Client: Which surface does my minibinder cover? It has 77 residues, and its target is Immunity protein 26 of a polymorphic toxin system from Gammaproteobacteria.

Target: MTKKKIDINIGDVFVIPLENGDCYSVGVVVEITPEALNSVLCGFYDVKLNSTNEYSYETIGNLISIQFVTPDLLKNGQWMIVGHSTPLNPNDFFDFDGIKKKRYIGVEIEGSAIIRKFLSAYHGLHHWNCYYKDDYFDGLLLNPRNKPSNIYLIEK

Starting binder: MDFIFRPMEDGTVTLDVIHDGELVNTVTIDVEGAKLKDSEYDEEEGILILEISNVIVIIVIDEDGEVTRTVIPIPEN

The two are predicted to dock like this:
């Protein structure tokens, strides 16, 4: 039985259910990137919502990450679209045009589960040093200053 | 299971499979001249389904991150 796929548009605002909590992060579609393995470029914000109904343009918070993501959870509605915003320009944050000219060779496209775990860790709901590289999530931040001061770490 | 996809200069796609934070497998997907159109992971069954141009690639991933790969042509109709 084929489930109906949800259309994804630039500027769509969606909520991401976080691990180990009844709460959500917020993301936005920045660009549709079919030549990058049918990925979607998404931005992610530092706000934590207690329900899908709490989204507000006035309380979206600060952008902390922009990543190429697999679109599976957007297309099946698990990352639920709740609104629409003025599109971000990816070139304001990194050399997107340069990556596009190189046809996205070498770009890392993050599985949706990685992003969910990253955002959960950002809010202290999962440990930050959970990957084979202890600084993997550090590399997902737009700016080192975005790293929260009270992240959860496993002692080594 | 967590996945990272990378398009490579030689036209292949590299898939990293991460289990419990460890890189347990790296799979090369070499479908000639094909672009990935869709991907879907069924966590309950451990099945990653990739639609690549004229074929479906079914990747079964066990609890240890071991993979098996099956390539099925897409019917023209």
């Amino acid at each position: 039985m084929t489930k109906k796929k949800i259309d994804i548009n630039i500027g769509d605002v969606f909520v991401i259910p976080l691990e180990n909590g009844d709460c959500y992060s917020v993301g936005v579609v920045v660009e549709i990137t079919p030549e990058a393995l049918n990925s979607v470029l998404c931005g992610f914000y530092d706000v934590k919502l207690n329900s899908t109904n709490e989204y507000s343009y006035e309380t979206i918070g600060n952008l902390i990450s922009i990543q190429f993501v697999t679109p599976d959870l957007l297309k099946n509605g698990q990352w639920m679209i709740v609104g629409h915003s003025t599109p971000l320009n990816p070139n304001d944050f990194f050399d997107f045009d340069g990556i596009k000219k190189k046809r996205y060779i070498g770009v890392e496209i993050e599985g949706s589960a990685i992003i969910r775990k990253f955002l959960s860790a950002y809010h202290g709901l999962h440990h930050w040093n959970c990957y084979y590289k202890d600084d993997y999530f550090d590399g997902l931040l737009l700016n080192p200053r975005n790293k929260p001061s009270n992240i959860y770490l496993i002692e080594k | 299971m967590d996945f990272i996809f990378r398009p490579m200069e030689d036209g292949t796609v590299t898939l990293d499979v991460i289990h419990d934070g460890e890189l347990v497998n790296t799979v090369t997907i070499d479908v000639e001249g094909a672009k990935l159109k869709d991907s879907e992971y069924d966590e309950e069954e451990g099945i990653l389904i990739l639609e690549i141009s004229n074929v479906i690639v079914i990747i079964v991933i066990d609890e240890d991150g071991e993979v098996t790969r099956t390539v099925i042509p897409i019917p023209e109709n």

Consultant: Mainly the target stretch from G106 to G111, which pairs with the binder's first strand through backbone hydrogen bonds. The binder also covers target L37, T70, I114, Y131 and Y132. Every structure and effect here comes from computing and comparing interfaces, not from measurement. Each variant is judged against the baseline, the best design so far.

Client: I only have budget for variants that improve binding. Binder K35, in a loop, has no steady target contact. Does K35R qualify?

Consultant: It doesn't; predicted binding is flat. Arginine only grazes target P34 and E35, probably too lightly to matter.

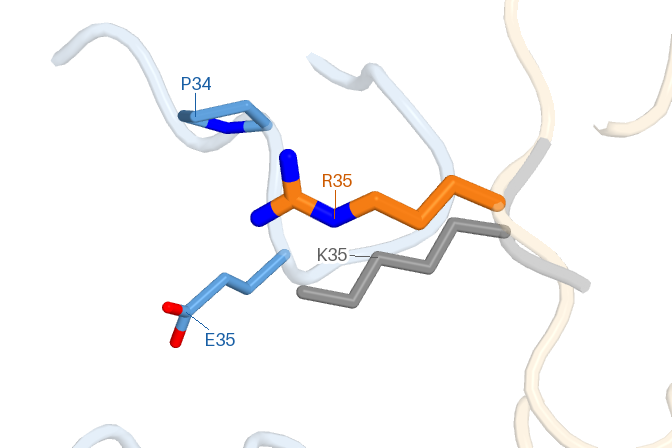
Binder K35R near target P34 and E35, with the old side chain gray, the new one orange and target residues blue. Throughout, dashed lines are the polar contacts of just the one model drawn; some don't hold up in repeat predictions, and the text doesn't count them.

Client: Binder F5, in the first strand, rests on target T70 and shares a backbone hydrogen bond with target I109. Should I expect F5M to leave binding intact, or change it?

Consultant: Expect it to stay intact, so the baseline stands. Methionine keeps the backbone bond and lies against target L37 and I109 instead. A few contacts appear elsewhere while binder L36 leaves target L37, which suggests an even trade.

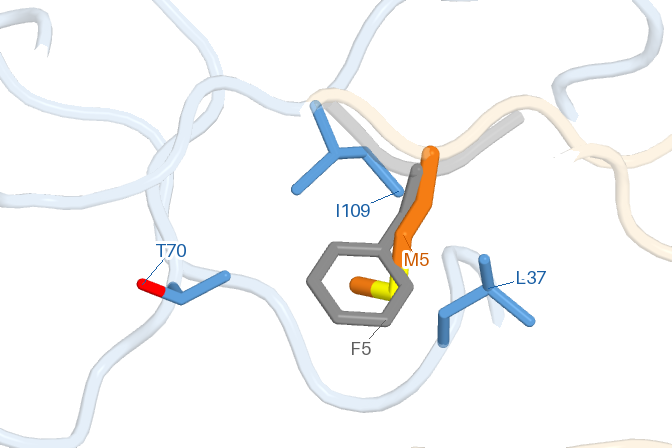
Binder F5M with target L37, T70 and I109.

Client: Could F5L, replacing that same ring on target T70, weaken the interaction?

Consultant: Unlikely; it is predicted to strengthen it, and F5L joins the baseline. Leucine keeps the backbone bond to target I109 but shows no new packing, so its contacts don't explain the gain. It may fit more easily than bulky phenylalanine or flexible methionine.

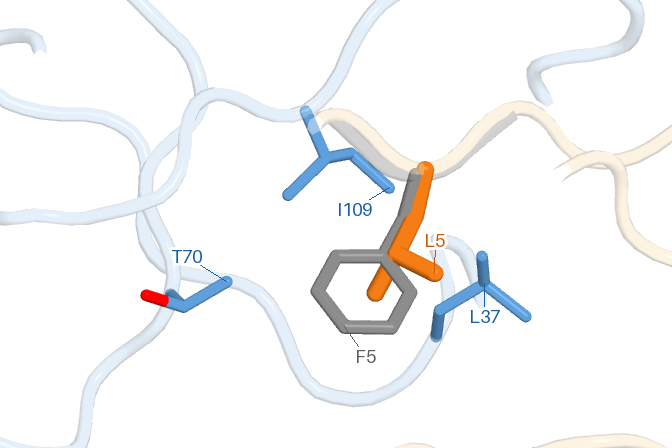
Binder F5L with target L37, T70 and I109.

Client: In the same strand, binder D2 touches target I114 and Y131, hydrogen-bonds to that tyrosine and forms a salt bridge with target K117. Does D2M qualify for my budget?

Consultant: It doesn't; predicted binding goes down. Methionine contacts target A113, I114, K117 and Y131, but loses both polar interactions. The added packing apparently cannot replace them.

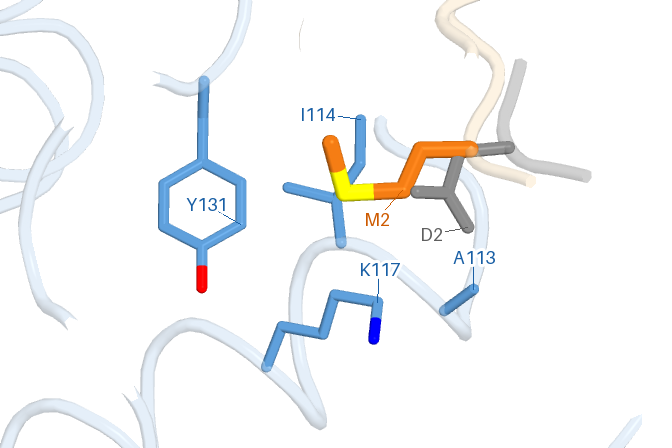
Binder D2M with target A113, I114, K117 and Y131.

Client: Binder A34, in a loop, just brushes target L37. Would A34E change binding or leave it intact?

Consultant: Leave it intact, by prediction, so alanine stays. Glutamate finds no steady partner. Binder Y41 gains contact with target D72 while binder F3 and L36 lose some contacts, shifts that may cancel.

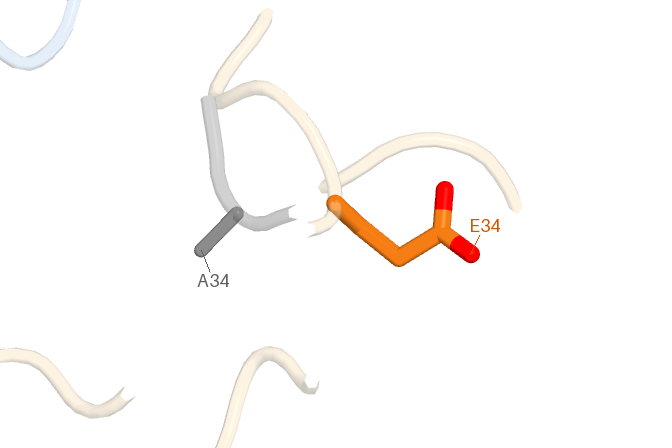
Binder A34E, with the old binder laid onto the new pose and no target residue close enough to draw.

Client: Could D2Q and K35W together weaken the interaction? Binder D2 has its polar links to target K117 and Y131, while binder K35 now skims target L37 and N38.

Consultant: Unlikely; modelled binding stays similar, and neither swap is kept. Glutamine loses the salt bridge but still hydrogen-bonds to target Y131 and touches target A113 and I114. Tryptophan leans on target E35. Set beside D2M, this hints that the hydrogen bond matters more than the charge, though tryptophan could be masking a loss.

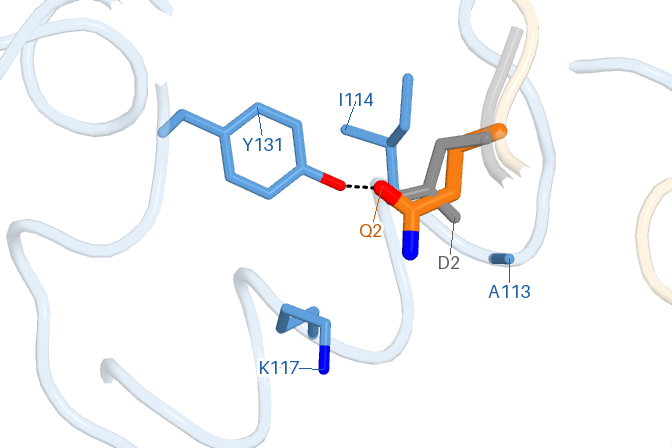
Binder D2Q with target A113, I114, K117 and Y131.

Client: Binder loop residue L36 sits against target L37 and T70, and its backbone bonds to target L37 and N38. Is L36H worth funding?

Consultant: No; computed binding is level. Histidine retains only the packing against target L37, so this position's other contacts seem dispensable.

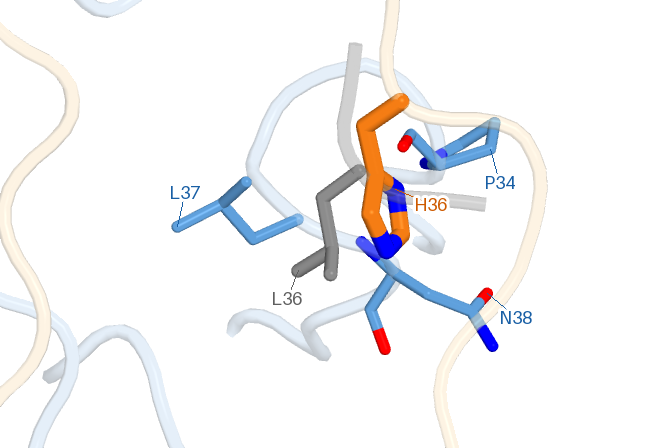
Binder L36H with target P34, L37 and N38, the old binder laid onto the new pose.

Client: Binder F3, in the first strand, lies over target T70 and G111 and pairs with that glycine's backbone. Should I expect F3T to change binding?

Consultant: Expect it to remain intact, with no change of baseline. Threonine gives up the ring's packing, and binder L36 loses its bond to target N38, but the backbone bond to target G111 survives. Threonine suits strands, which may be enough here.

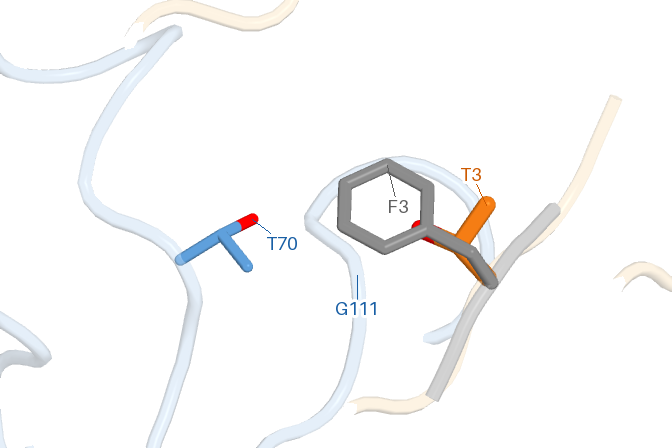
Binder F3T with target T70 and G111.

Client: Could F3D, replacing the same ring over target T70 and G111, weaken the interaction?

Consultant: Yes, the prediction is far worse. No reliable pose emerges, so I can't describe new contacts. Aspartate is a poor strand former and its charge is costly to bury; either could upset the backbone pairing that threonine preserves.

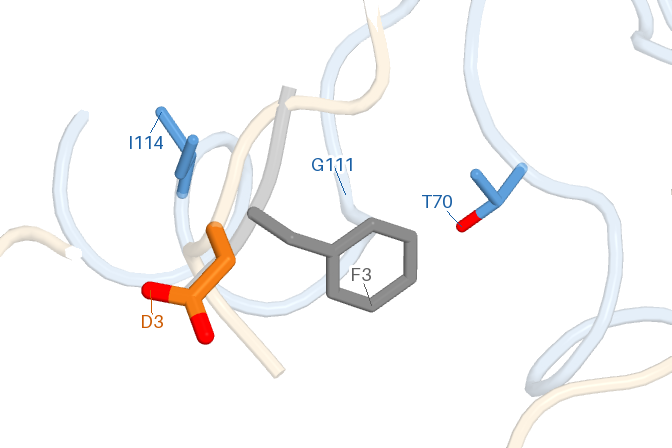
Binder F3D laid onto the earlier design's pose, with target T70, G111 and I114.

Client: And does F3I, at that same spot, earn a place in my budget?

Consultant: It doesn't; predicted binding hardly moves, and phenylalanine stays. Isoleucine holds the backbone bond to target G111 without the ring's packing, while binder D38 loses its salt bridge to target K5. The position seems to accept uncharged, strand-friendly residues of different sizes.

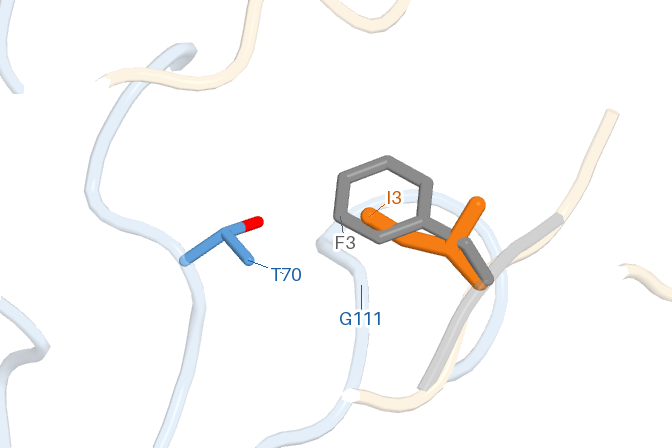
Binder F3I with target T70 and G111.

Client: Next door, binder I4 nestles among target E108, I114 and Y136. Would I4M leave binding intact?

Consultant: Yes, as modelled, so it isn't adopted. Methionine lies along target E108 and E110, away from the two hydrophobic partners, and the bridge from binder D38 to target K5 goes again. The contacts don't explain why this costs so little.

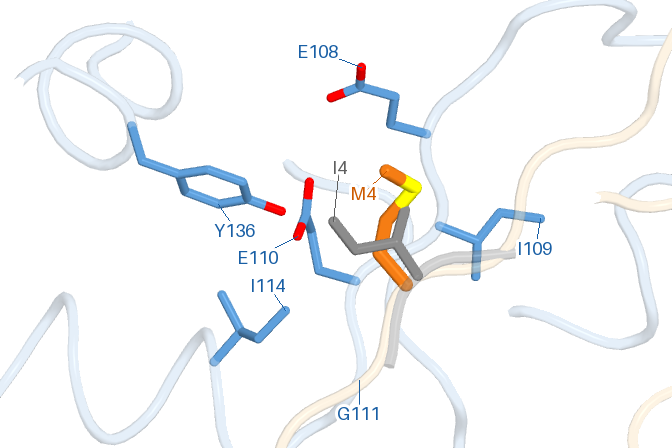
Binder I4M with target E108, I109, E110, G111, I114 and Y136.

Client: Farther along that strand, binder M8 makes only glancing contact with target I105. Could M8I weaken the interaction?

Consultant: Yes; on this baseline it is predicted to weaken it greatly, so methionine stays. The variant has no trustworthy placement on the target, and such a faint original contact doesn't account for the drop.

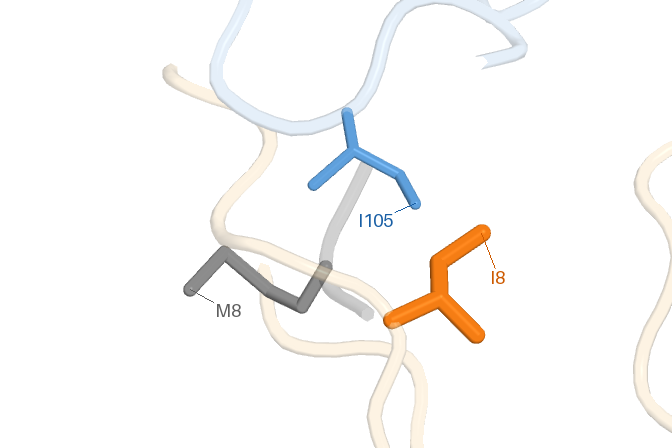
Binder M8I with target I105.

Client: Binder S53 is in a loop with no lasting target contact. Does S53D qualify for funding?

Consultant: It doesn't; expected binding is flat. Aspartate also stays clear of the target, which probably explains it, although binder K35 settles against target L37.

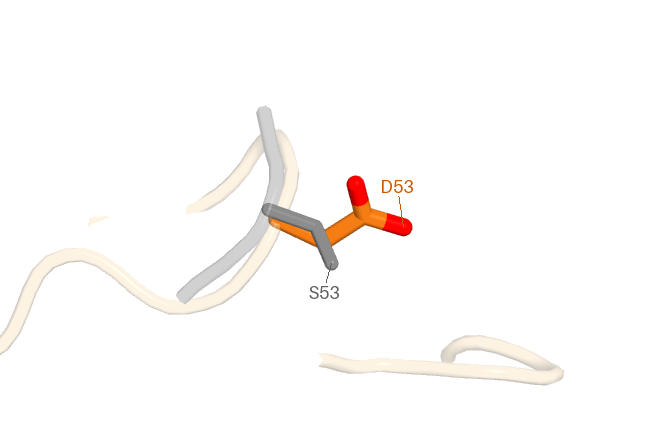
Binder S53D, with no target residue near enough to draw.

Client: Binder D42 and I52, in the fourth and fifth strands, both lack steady target contacts. Should I expect D42S with I52Y to leave binding intact, or change it?

Consultant: Expect a change for the better; both enter the baseline. Serine just reaches target D72, and tyrosine has no steady target partner. Elsewhere, binder P7 meets target Y104, binder D38 hydrogen-bonds to target N38, and binder S39 bonds to the backbone of target L37, while binder F3 and L36 shed some contacts. Removing a negative charge near target D72 may ease repulsion, or tyrosine may adjust the binder's fold. Neither swap appears alone, so neither can take the credit.

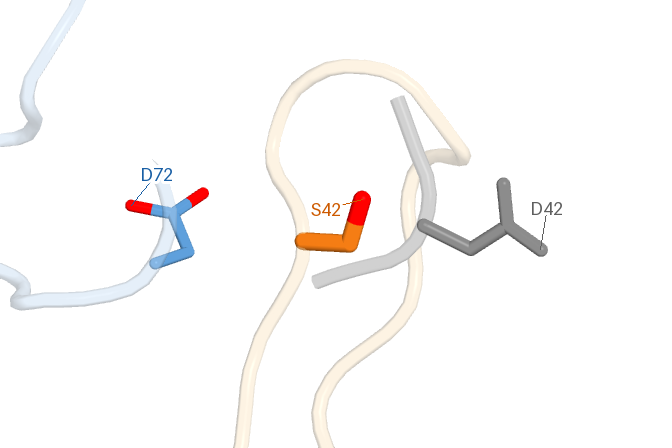
Binder D42S with target D72, the old binder laid onto the new pose.

Client: Binder I18, in the second strand, presses against target Y131 and Y132. Could I18R weaken the interaction?

Consultant: Yes, predicted binding falls sharply. Arginine touches and hydrogen-bonds to target Y132 but leaves target Y131. Binder L23 also comes off target Y132, and binder S39 loses its backbone bond to target N38. A long, charged side chain probably disrupts the hydrophobic cluster around these tyrosines.

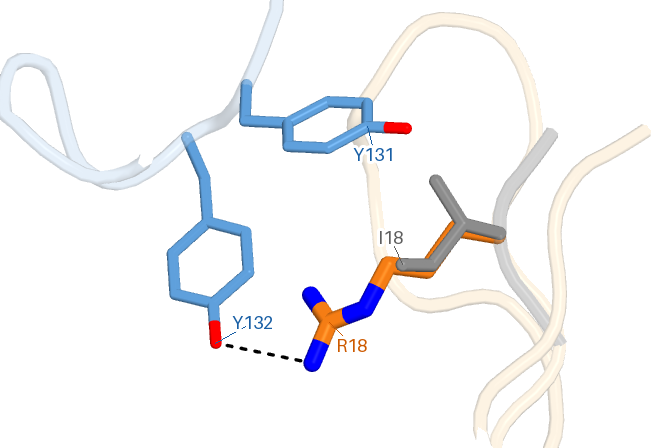
Binder I18R with target Y131 and Y132.

Client: On the current baseline, binder M8 lightly brushes target I105 and G106. Does M8I qualify for my budget here?

Consultant: It qualifies; predicted binding goes up, and the swap is kept. Isoleucine merely grazes target I105, so contacts don't explain the gain. This baseline differs from the earlier one only by D42S and I52Y, which may let the strand accommodate a branched residue. The reversal could also reflect uncertainty in the earlier prediction.

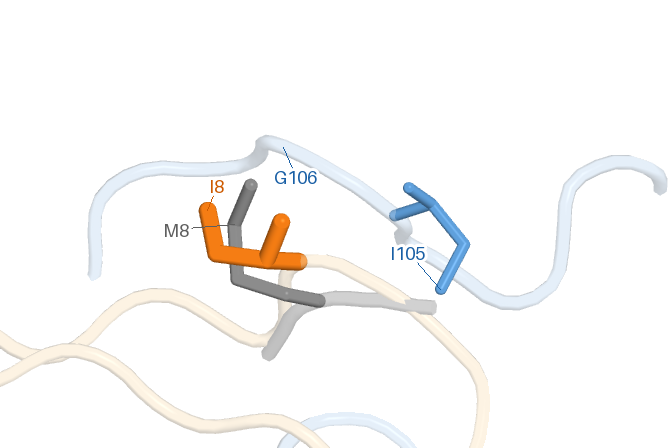
Binder M8I with target I105 and G106.

Client: Binder Y41, in the fourth strand, rests against target T70 and D72. Should I expect Y41F to leave binding intact, or change it?

Consultant: Change it, for the better according to the prediction, so it carries forward. Phenylalanine stays on target T70 and leaves target D72. Nearby, binder E43 gains a hydrogen bond to target T70 and loses contact with target A113. Dropping the hydroxyl may let the neighboring polar groups arrange themselves more favorably.

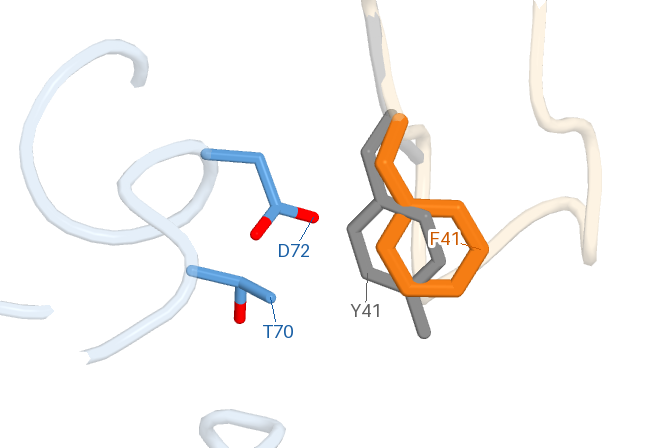
Binder Y41F with target T70 and D72.

Client: Which design comes out best overall?

Consultant: The one carrying F5L, M8I, Y41F, D42S and I52Y. It ranks far above the start in predicted binding, and its interface is modelled with confidence.

Final binder: MDFILRPIEDGTVTLDVIHDGELVNTVTIDVEGAKLKDSEFSEEEGILILEYSNVIVIIVIDEDGEVTRTVIPIPEN

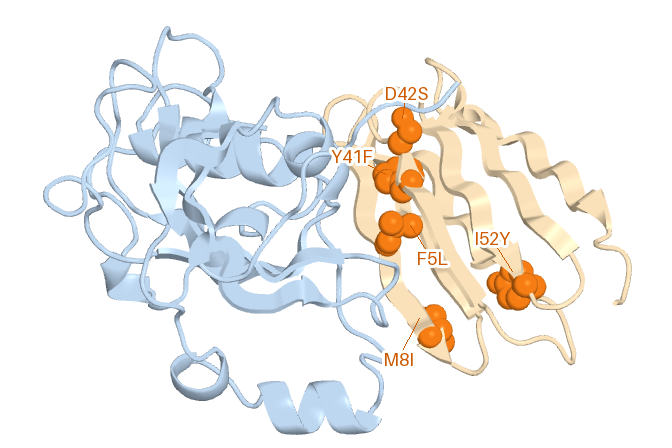
The whole final complex, with the target pale blue, the binder pale orange and side chains that differ from the start as orange spheres.

Client: So what does this target want from a binder?

Consultant: The predictions favor a first strand whose backbone pairs with target G111, I109 and G106 through binder positions 3, 5 and 7. Binder position 2 seems to need a polar side chain that hydrogen-bonds to target Y131. Position 3 accepts phenylalanine, threonine or isoleucine, position 4 takes isoleucine or methionine, and position 5 prefers leucine, which lies against target I109 in the final design. Binder R6 forms a salt bridge with target E108, though no variant tests it.

Beyond that strand, they favor hydrophobic cover for target Y131 and Y132, supplied by binder I18 with help from L23. The binder's fourth strand and the following loop add hydrogen bonds around target N38 and T70, with phenylalanine preferred over tyrosine at binder position 41. Binder S42 and Y52 are supported only as a pair.

They argue against methionine at binder position 2, and strongly against aspartate at 3 or arginine at 18. The loop swaps at binder positions 34 to 36 and 53 offer no predicted gain. Isoleucine at binder position 8 is favored only with S42 and Y52 present, so avoid assuming that a swap behaves alike in every background.